A Minibinder Against a DNA-Binding Protein from Nostocales

The surface that the binder covered on this Nostocales DNA-binding protein ran from loops rich in tyrosine and proline to a helix bearing leucine and phenylalanines. Exposed backbone and acidic side chains offered polar partners.

Target sequence: MKASNSSRGLDLDSPGLFCSSYVTKSELARILNVARSTLVSWDGIALYRIDSYRQAYPVKADGSTDRSCPLSPYQSWVLSRVGRVMQNLKSAERVKNYIKKYPQEFSLAKFQAQFNQVTRGNAA

Starting binder, 68 residues: MSEAEERNLRRAKEMLERYLNGPGERERLPVFEMHMENFAAKAKDKESPLYREVRELLEKIIERLRRR

Backbone model:
């Protein structure tokens, strides 16, 4: 018996990480309280499944993605959401399928809308 | 400007220099337009030389992508 809440998306919009700056993978792993290698595995999941995430990295002269660069605020936001999905689904395969089913949950447009709410919202 | 803000801008500068030195494709334009909007929205000192360097790199990348 295994299907329960798979027909609805997870709540990824709870107050979560919202970095306004570039961070290294080591720093983000520290912030999210996971091993750096865990974060690197999430980077790989996002890189191959979310075009805008990949596009936020520089491209080397040979056409490959330069994954050595620090993460932009958008990328940090994506990885924090991938991590929340992983915590809920407990399986990388399920996480990959979730991203395929709900790509709008990781989109530039959604990030930008939330970024605007944070920067416009009062800090009180 | 704070040390954290300076560190952020130096990281952004390094990343954007790498991007400017590599190939670019028009499909990446929305990512860089987002970066431009977000830097302008968060900047506390738009007159600092480091901020202006980052903004200039962004403008060069965006202009190059728009020509593609």
């Amino acid at each position: 018996m295994k299907a329960s809440n798979s027909s609805r998306g997870l709540d990824l919009d709870s107050p979560g990480l919202f970095c306004s700056s570039y961070v290294t993978k080591s720093e983000l792993a520290r912030i999210l309280n996971v091993a750096r290698s865990t974060l690197v595995s999430w980077d790989g999941i996002a890189l191959y499944r979310i075009d805008s995430y990949r596009q936020a990295y520089p491209v080397k002269a040979d056409g490959s993605t330069d994954r050595s660069c620090p993460l932009s605020p958008y990328q940090s936001w994506v990885l924090s959401r991938v991590g929340r999905v992983m915590q809920n689904l407990k399986s990388a395969e399920r996480v990959k399928n979730y991203i395929k089913k709900y790509p709008q949950e990781f989109s530039l447009a959604k990030f930008q809308a939330q970024f605007n709410q944070v920067t416009r919202g009062n800090a009180a | 400007m704070s040390e954290a803000e300076e560190r952020n801008l130096r990281r952004a500068k390094e990343m954007l220099e790498r991007y400017l030195n590599g190939p670019g494709e028009r499909e990446r334009l929305p990512v860089f337009e987002m970066h431009m909007e977000n830097f302008a929205a968060k900047a506390k000192d738009k007159e600092s030389p480091l901020y202006r360097e980052v903004r200039e790199l962004l403008e060069k990348i965006i202009e190059r992508l728009r020509r593609r």

The binder's first helix lay against target Tyr22, Pro58 and Pro70, and its second reached from target Gln55 to Phe115. All structures and binding effects described here were computed, and none was measured. In each round a script edited the working design, the best binder up to that point. Edited residues below belong to the binder, and the residues they touched belong to the target.

The first round changed Ala12 to Trp and Arg18 to Tyr in the first helix. The alanine had rested on Tyr22, and the arginine had formed a salt bridge with Asp66. The pair ranked far worse, and no reliable bound arrangement emerged. Crowding by tryptophan, loss of the charge pair, or both could have been responsible.

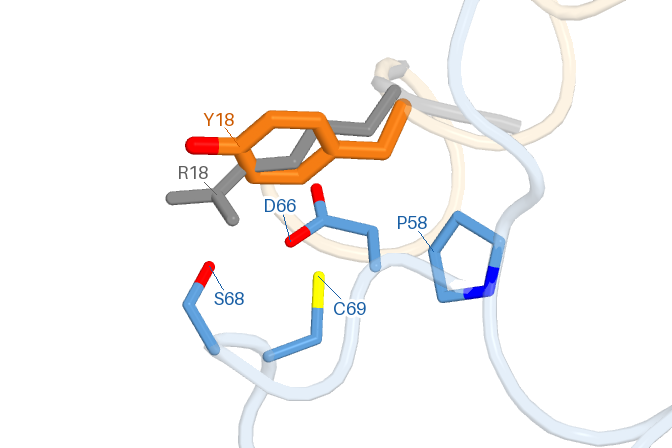
Arg18 to Tyr, overlaid on the earlier pose near target Pro58 and Asp66, with the old side chain gray, the new orange and target residues blue. Dashes in these pictures mark polar contacts in a single prediction; the text follows the consensus of the predictions, so the two can differ.

Round two changed Lys42 to Thr in the second helix, where lysine had touched Phe115 and Thr119. Predicted affinity was higher, and the edit was kept. Threonine stayed on Phe115 and binder Ala41 joined it, suggesting that a shorter side chain let the helix settle against the ring.

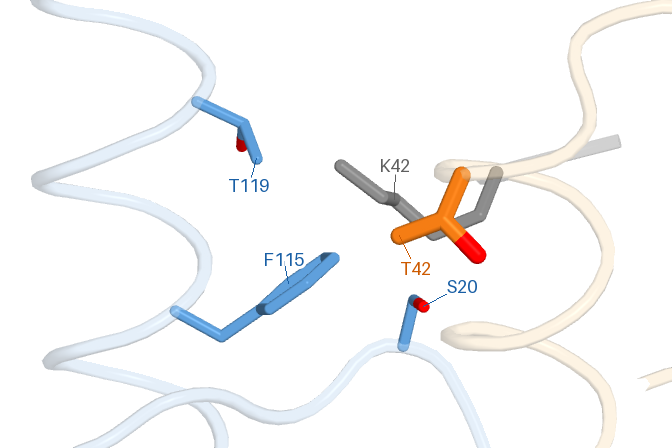
Lys42 to Thr beside target Ser20, Phe115 and Thr119.

Next came Pro23 to Arg, at a loop position resting on Val59. It ranked worse, although arginine added hydrogen bonds to the backbone of Val59 and Ala61. The new bonds did not explain the result; proline's rigidity may have been worth more.

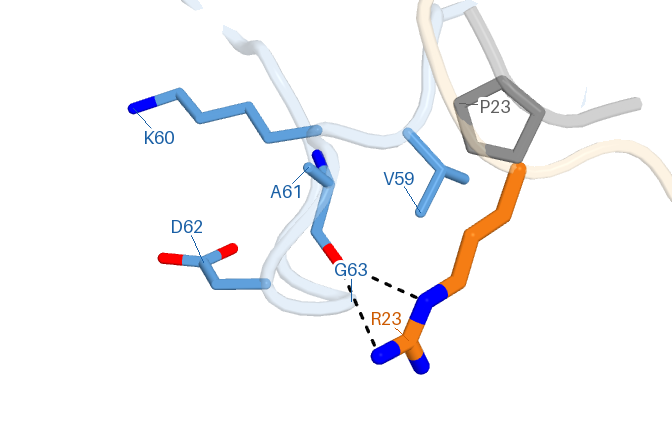
Pro23 to Arg along target Val59 through Gly63.

Round four changed Met15 to Arg in the first helix, amid Tyr22, Pro58, Cys69 and Pro70. The calculation strongly disfavored it and could not place the binder with confidence. Burying a charge in this largely nonpolar hollow was probably too costly.

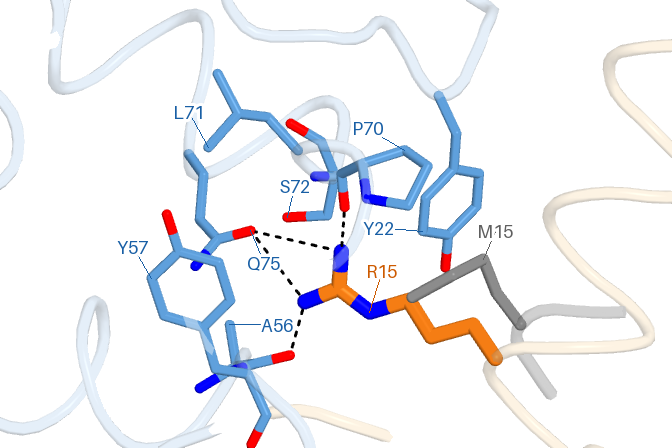
Met15 to Arg near target Tyr22, Tyr57 and Pro70.

In round five, Arg28 to Tyr replaced a second-helix residue that hydrogen-bonded to the backbone of Gln55 and Tyr57. Predicted affinity was much lower. Tyrosine kept only the bond to Gln55, presumably because a hydroxyl cannot bridge backbone carbonyls as arginine's broad guanidinium group can.

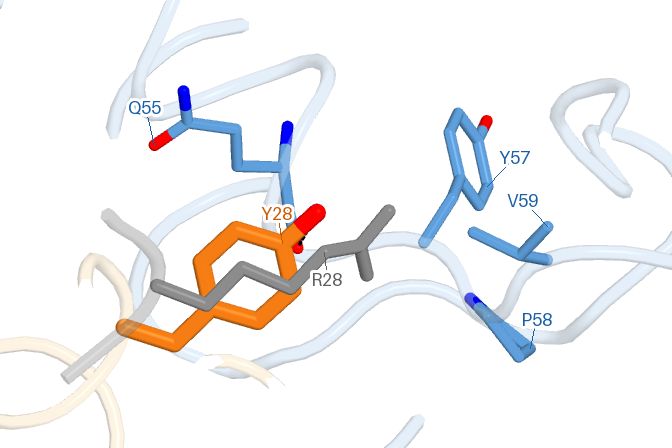
Arg28 to Tyr beside target Gln55 and Tyr57.

Round six combined Met15 to Leu, in the hollow by Tyr22, with Thr42 to Trp, on Phe115. This variant ranked worse. Leucine no longer reached Pro70, and tryptophan found no new partner for its bulk, but their effects could not be separated.

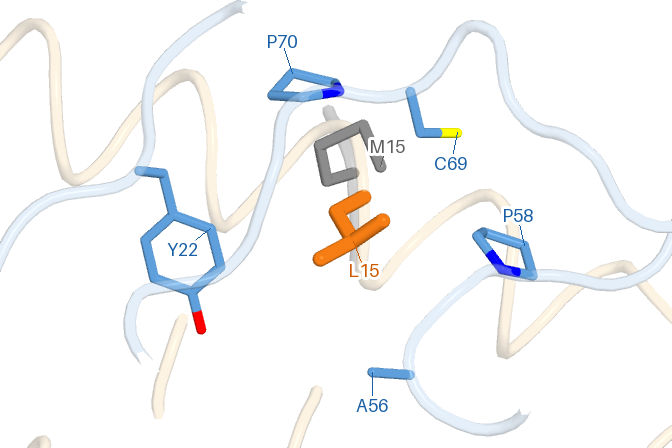
Met15 to Leu among target Tyr22, Pro58, Cys69 and Pro70.

Tyr19 to Phe followed, in the first helix. The tyrosine had lain against Ala56, Tyr57 and Pro58 and hydrogen-bonded to the Ala56 backbone. The calculation favored the edit, which entered the working design. Phenylalanine kept the same packing, so the hydroxyl's bond may not have repaid the cost of stripping away its water.

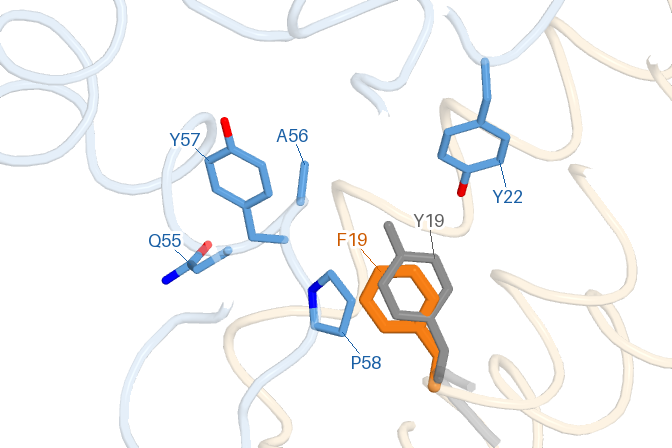
Tyr19 to Phe against target Ala56, Tyr57 and Pro58.

Round eight changed Val31 to Leu and Met34 to Tyr in the second helix. Valine had touched Ser52 and Ala56, and methionine Leu108, Phe111 and Gln112. Predicted affinity was far lower. Leucine left Ser52 for Tyr74 and Leu108, while tyrosine shifted toward Phe115. Either larger side chain might have disturbed the seating of the helix.

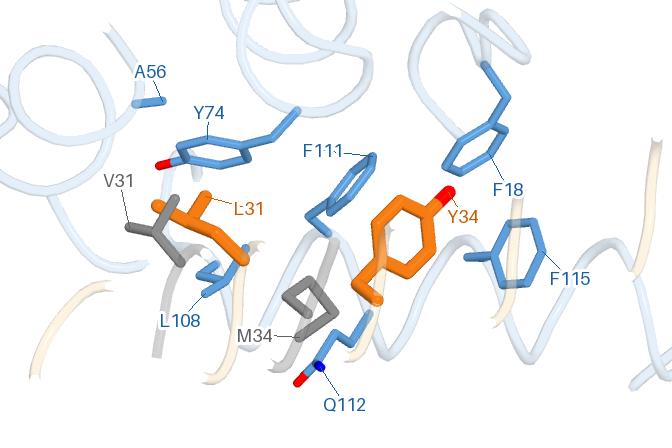
Val31 to Leu and Met34 to Tyr near target Ala56, Leu108 and Phe111.

In round nine, Glu25 to Leu altered a loop residue with no lasting target contact. The variant ranked much worse. Leucine only grazed Val59, and the contacts offered no clear explanation.

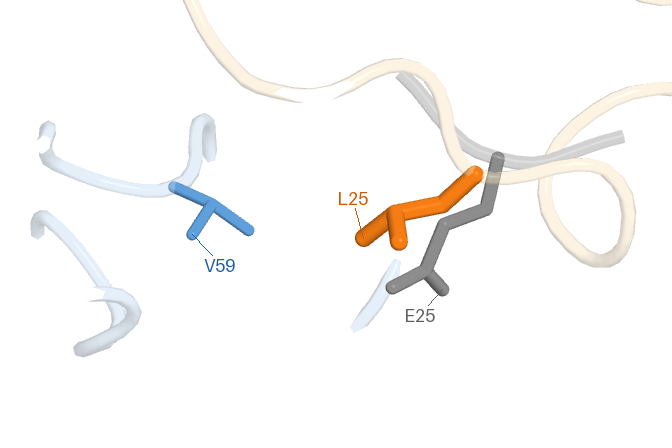
Glu25 to Leu near target Val59.

Round ten tried Met34 to Gln, where methionine lay against Leu108, Phe111 and Gln112. The ranking was essentially unchanged, and methionine stayed. Glutamine, similarly slender, still touched Leu108 and Phe111 and hydrogen-bonded to Gln112, apparently an even trade.

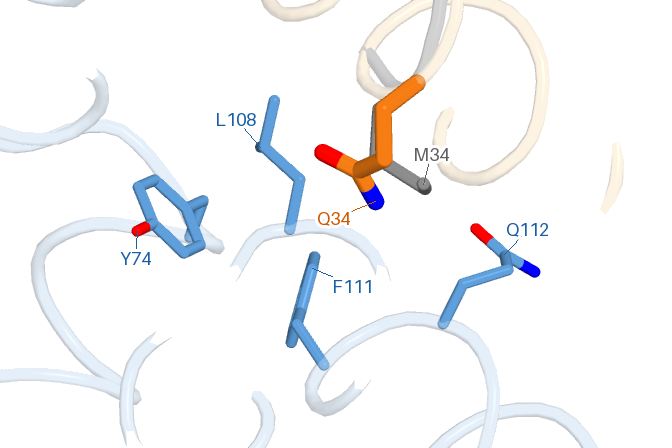
Met34 to Gln beside target Leu108, Phe111 and Gln112.

Arg11 to Asn came next, in the first helix. Arginine had contacted Tyr22 and Pro70 and formed a salt bridge with target Glu27. Predicted affinity was lower. Asparagine retained these partners, but a neutral hydrogen bond replaced the salt bridge, suggesting that the charge mattered.

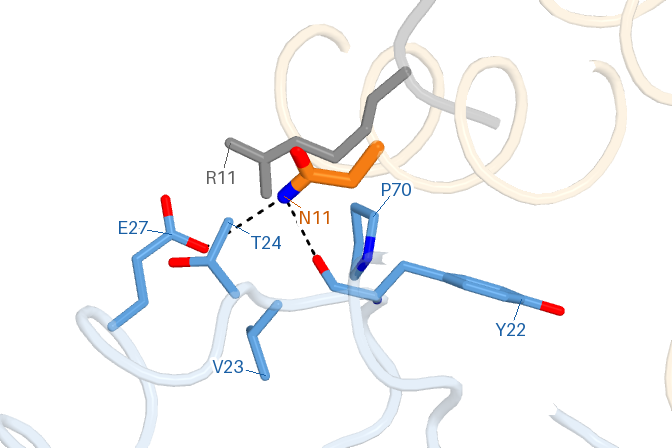
Arg11 to Asn near target Tyr22, Glu27 and Pro70.

Round twelve paired Met15 to Ile, in the Tyr22 hollow, with Asn38 to Ile, where asparagine in the second helix met Phe111 and Phe115. The pair ranked better, and both edits were carried forward. Binder Ile15 gave up Pro58 but held Tyr22, Cys69 and Pro70, while Ile38 added Pro73. A nonpolar side chain plausibly suited the phenylalanines, though neither edit could be credited alone.

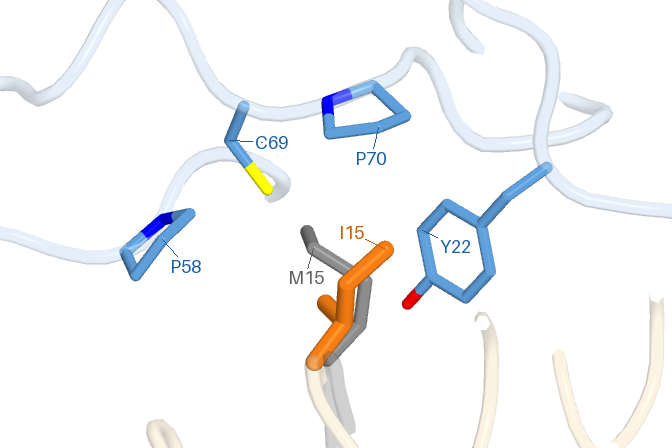
Met15 to Ile among target Tyr22, Pro58, Cys69 and Pro70.

Ile15 to Leu then revisited the residue lying on Tyr22, Cys69 and Pro70. It was heavily disfavored by the calculation. Leucine kept those neighbors and added Pro58, yet binder Glu27 lost hold of Gln55. Side-chain shape seemed to matter more than an extra contact.

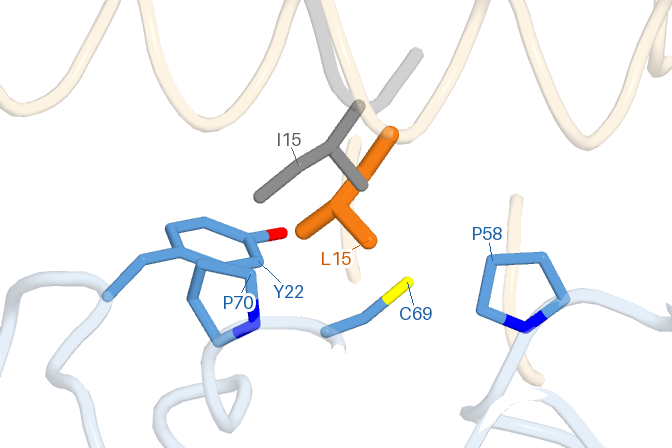
Ile15 to Leu among target Tyr22, Pro58, Cys69 and Pro70.

Round fourteen changed Leu16 to Gly, at a first-helix position that only brushed Tyr22, and Met34 to Arg, on Leu108, Phe111 and Gln112. The result ranked worse. Glycine made no lasting contact, and arginine lost Phe111. Glycine may have loosened the helix, or the charge may have suited the nonpolar patch poorly.

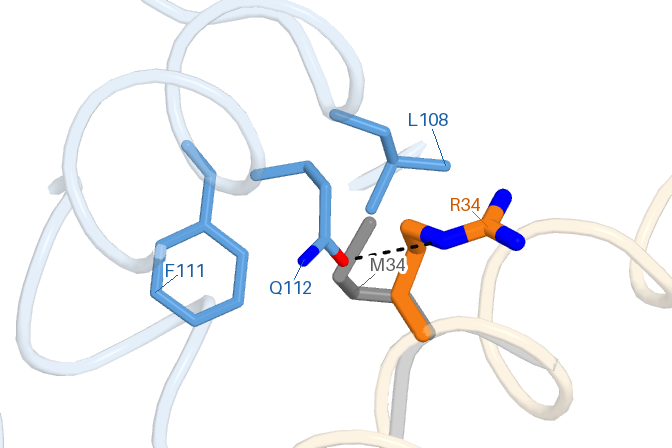
Met34 to Arg beside target Leu108, Phe111 and Gln112.

Arg28 to His returned to the residue bonded to the backbone of Gln55 and Tyr57. Predicted affinity was much lower. Histidine touched Gln55 but made neither bond, probably for lack of reach. Like tyrosine, it failed to reproduce the bridge.

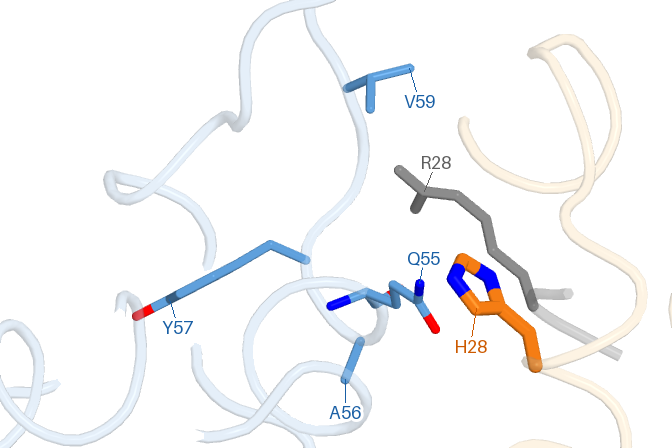
Arg28 to His near target Gln55 and Tyr57.

Round sixteen changed binder Glu27 to Ile and Met34 to Phe, both in the second helix. Glutamate had hydrogen-bonded to Gln55, and methionine had occupied the patch around Phe111. The calculation strongly disfavored the pair. Phenylalanine kept methionine's partners, but isoleucine made no stable contact and binder Arg28 lost its backbone bonds. Either edit could have unsettled this polar network.

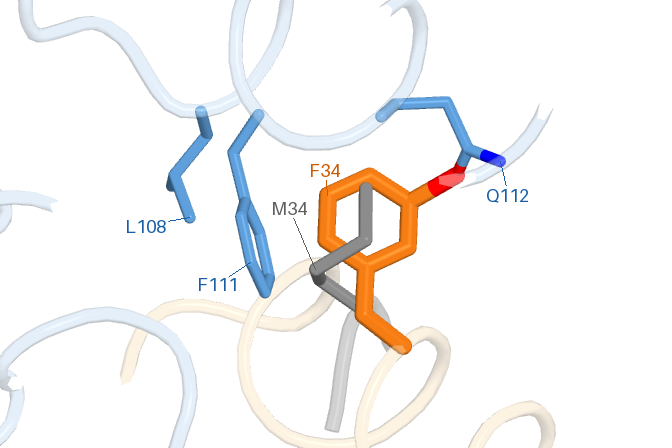
Met34 to Phe against target Leu108, Phe111 and Gln112.

In round seventeen, Val31 to Trp enlarged the residue resting on Ser52 and Ala56. It ranked far worse. Tryptophan left Ser52 and reached Ser72 and Leu108, while binder His35 and Ile38 both lost Pro73, as though the ring had propped the helix away.

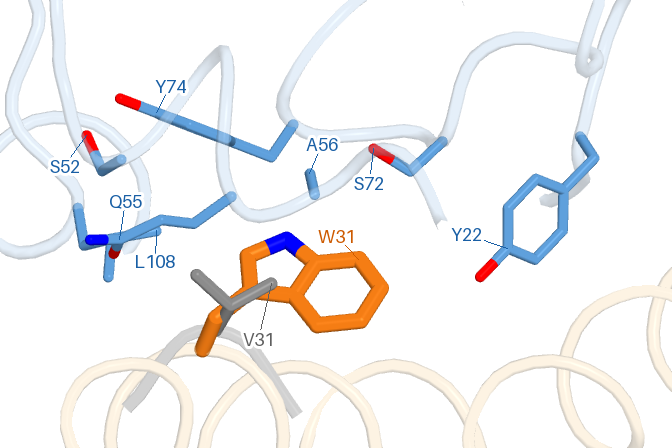
Val31 to Trp near target Ser52, Ala56, Ser72 and Leu108.

Round eighteen changed His35 to Phe in the second helix, against Tyr22 and Pro73. Predicted affinity was about the same, so histidine remained. Phenylalanine touched the same residues, suggesting that either flat ring could serve.

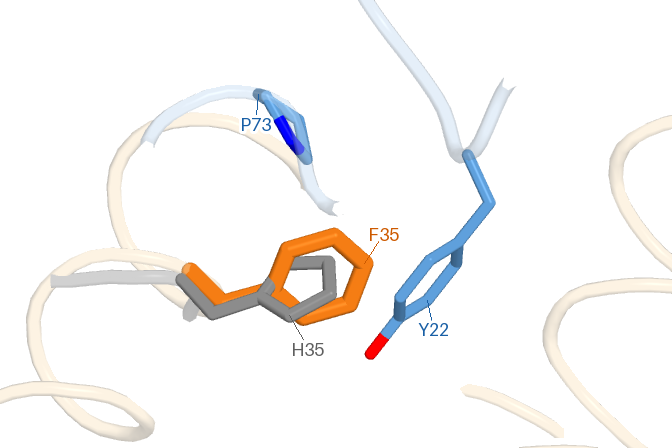
His35 to Phe beside target Tyr22 and Pro73.

The best design overall was that of round twelve, carrying Met15 to Ile, Tyr19 to Phe, Asn38 to Ile and Lys42 to Thr. It ranked far better than the start, with a confidently predicted interface.

Final binder: MSEAEERNLRRAKEILERFLNGPGERERLPVFEMHMEIFAATAKDKESPLYREVRELLEKIIERLRRR

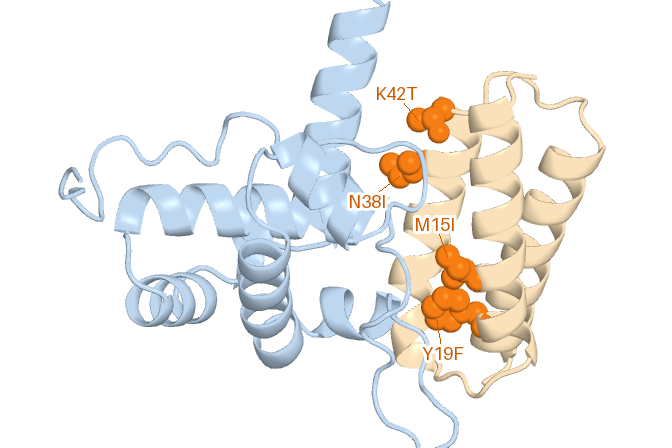
The final complex, with the target pale blue, the binder pale orange and side chains changed from the start as orange spheres.

Against this target, the predictions favored closely fitted nonpolar side chains: binder Ile15 by target Tyr22 and Pro70, Phe19 against Ala56 through Pro58, and Ile38, introduced only alongside Ile15, on Pro73, Phe111 and Phe115. They preferred compact residues at binder positions 31 and 42, and accepted methionine or glutamine at 34 and histidine or phenylalanine at 35. Around this core they favored binder Arg28 bridging the target backbone and Arg11 pairing with target Glu27. Binder Ala12, Leu16, Arg18 and Glu27 also seemed worth keeping, on the weaker evidence of paired edits. The calculation argued against arginine or leucine at 15, rings at 28, bulk at 31, and the assumption that loop residues such as Pro23 and Glu25 were free to change.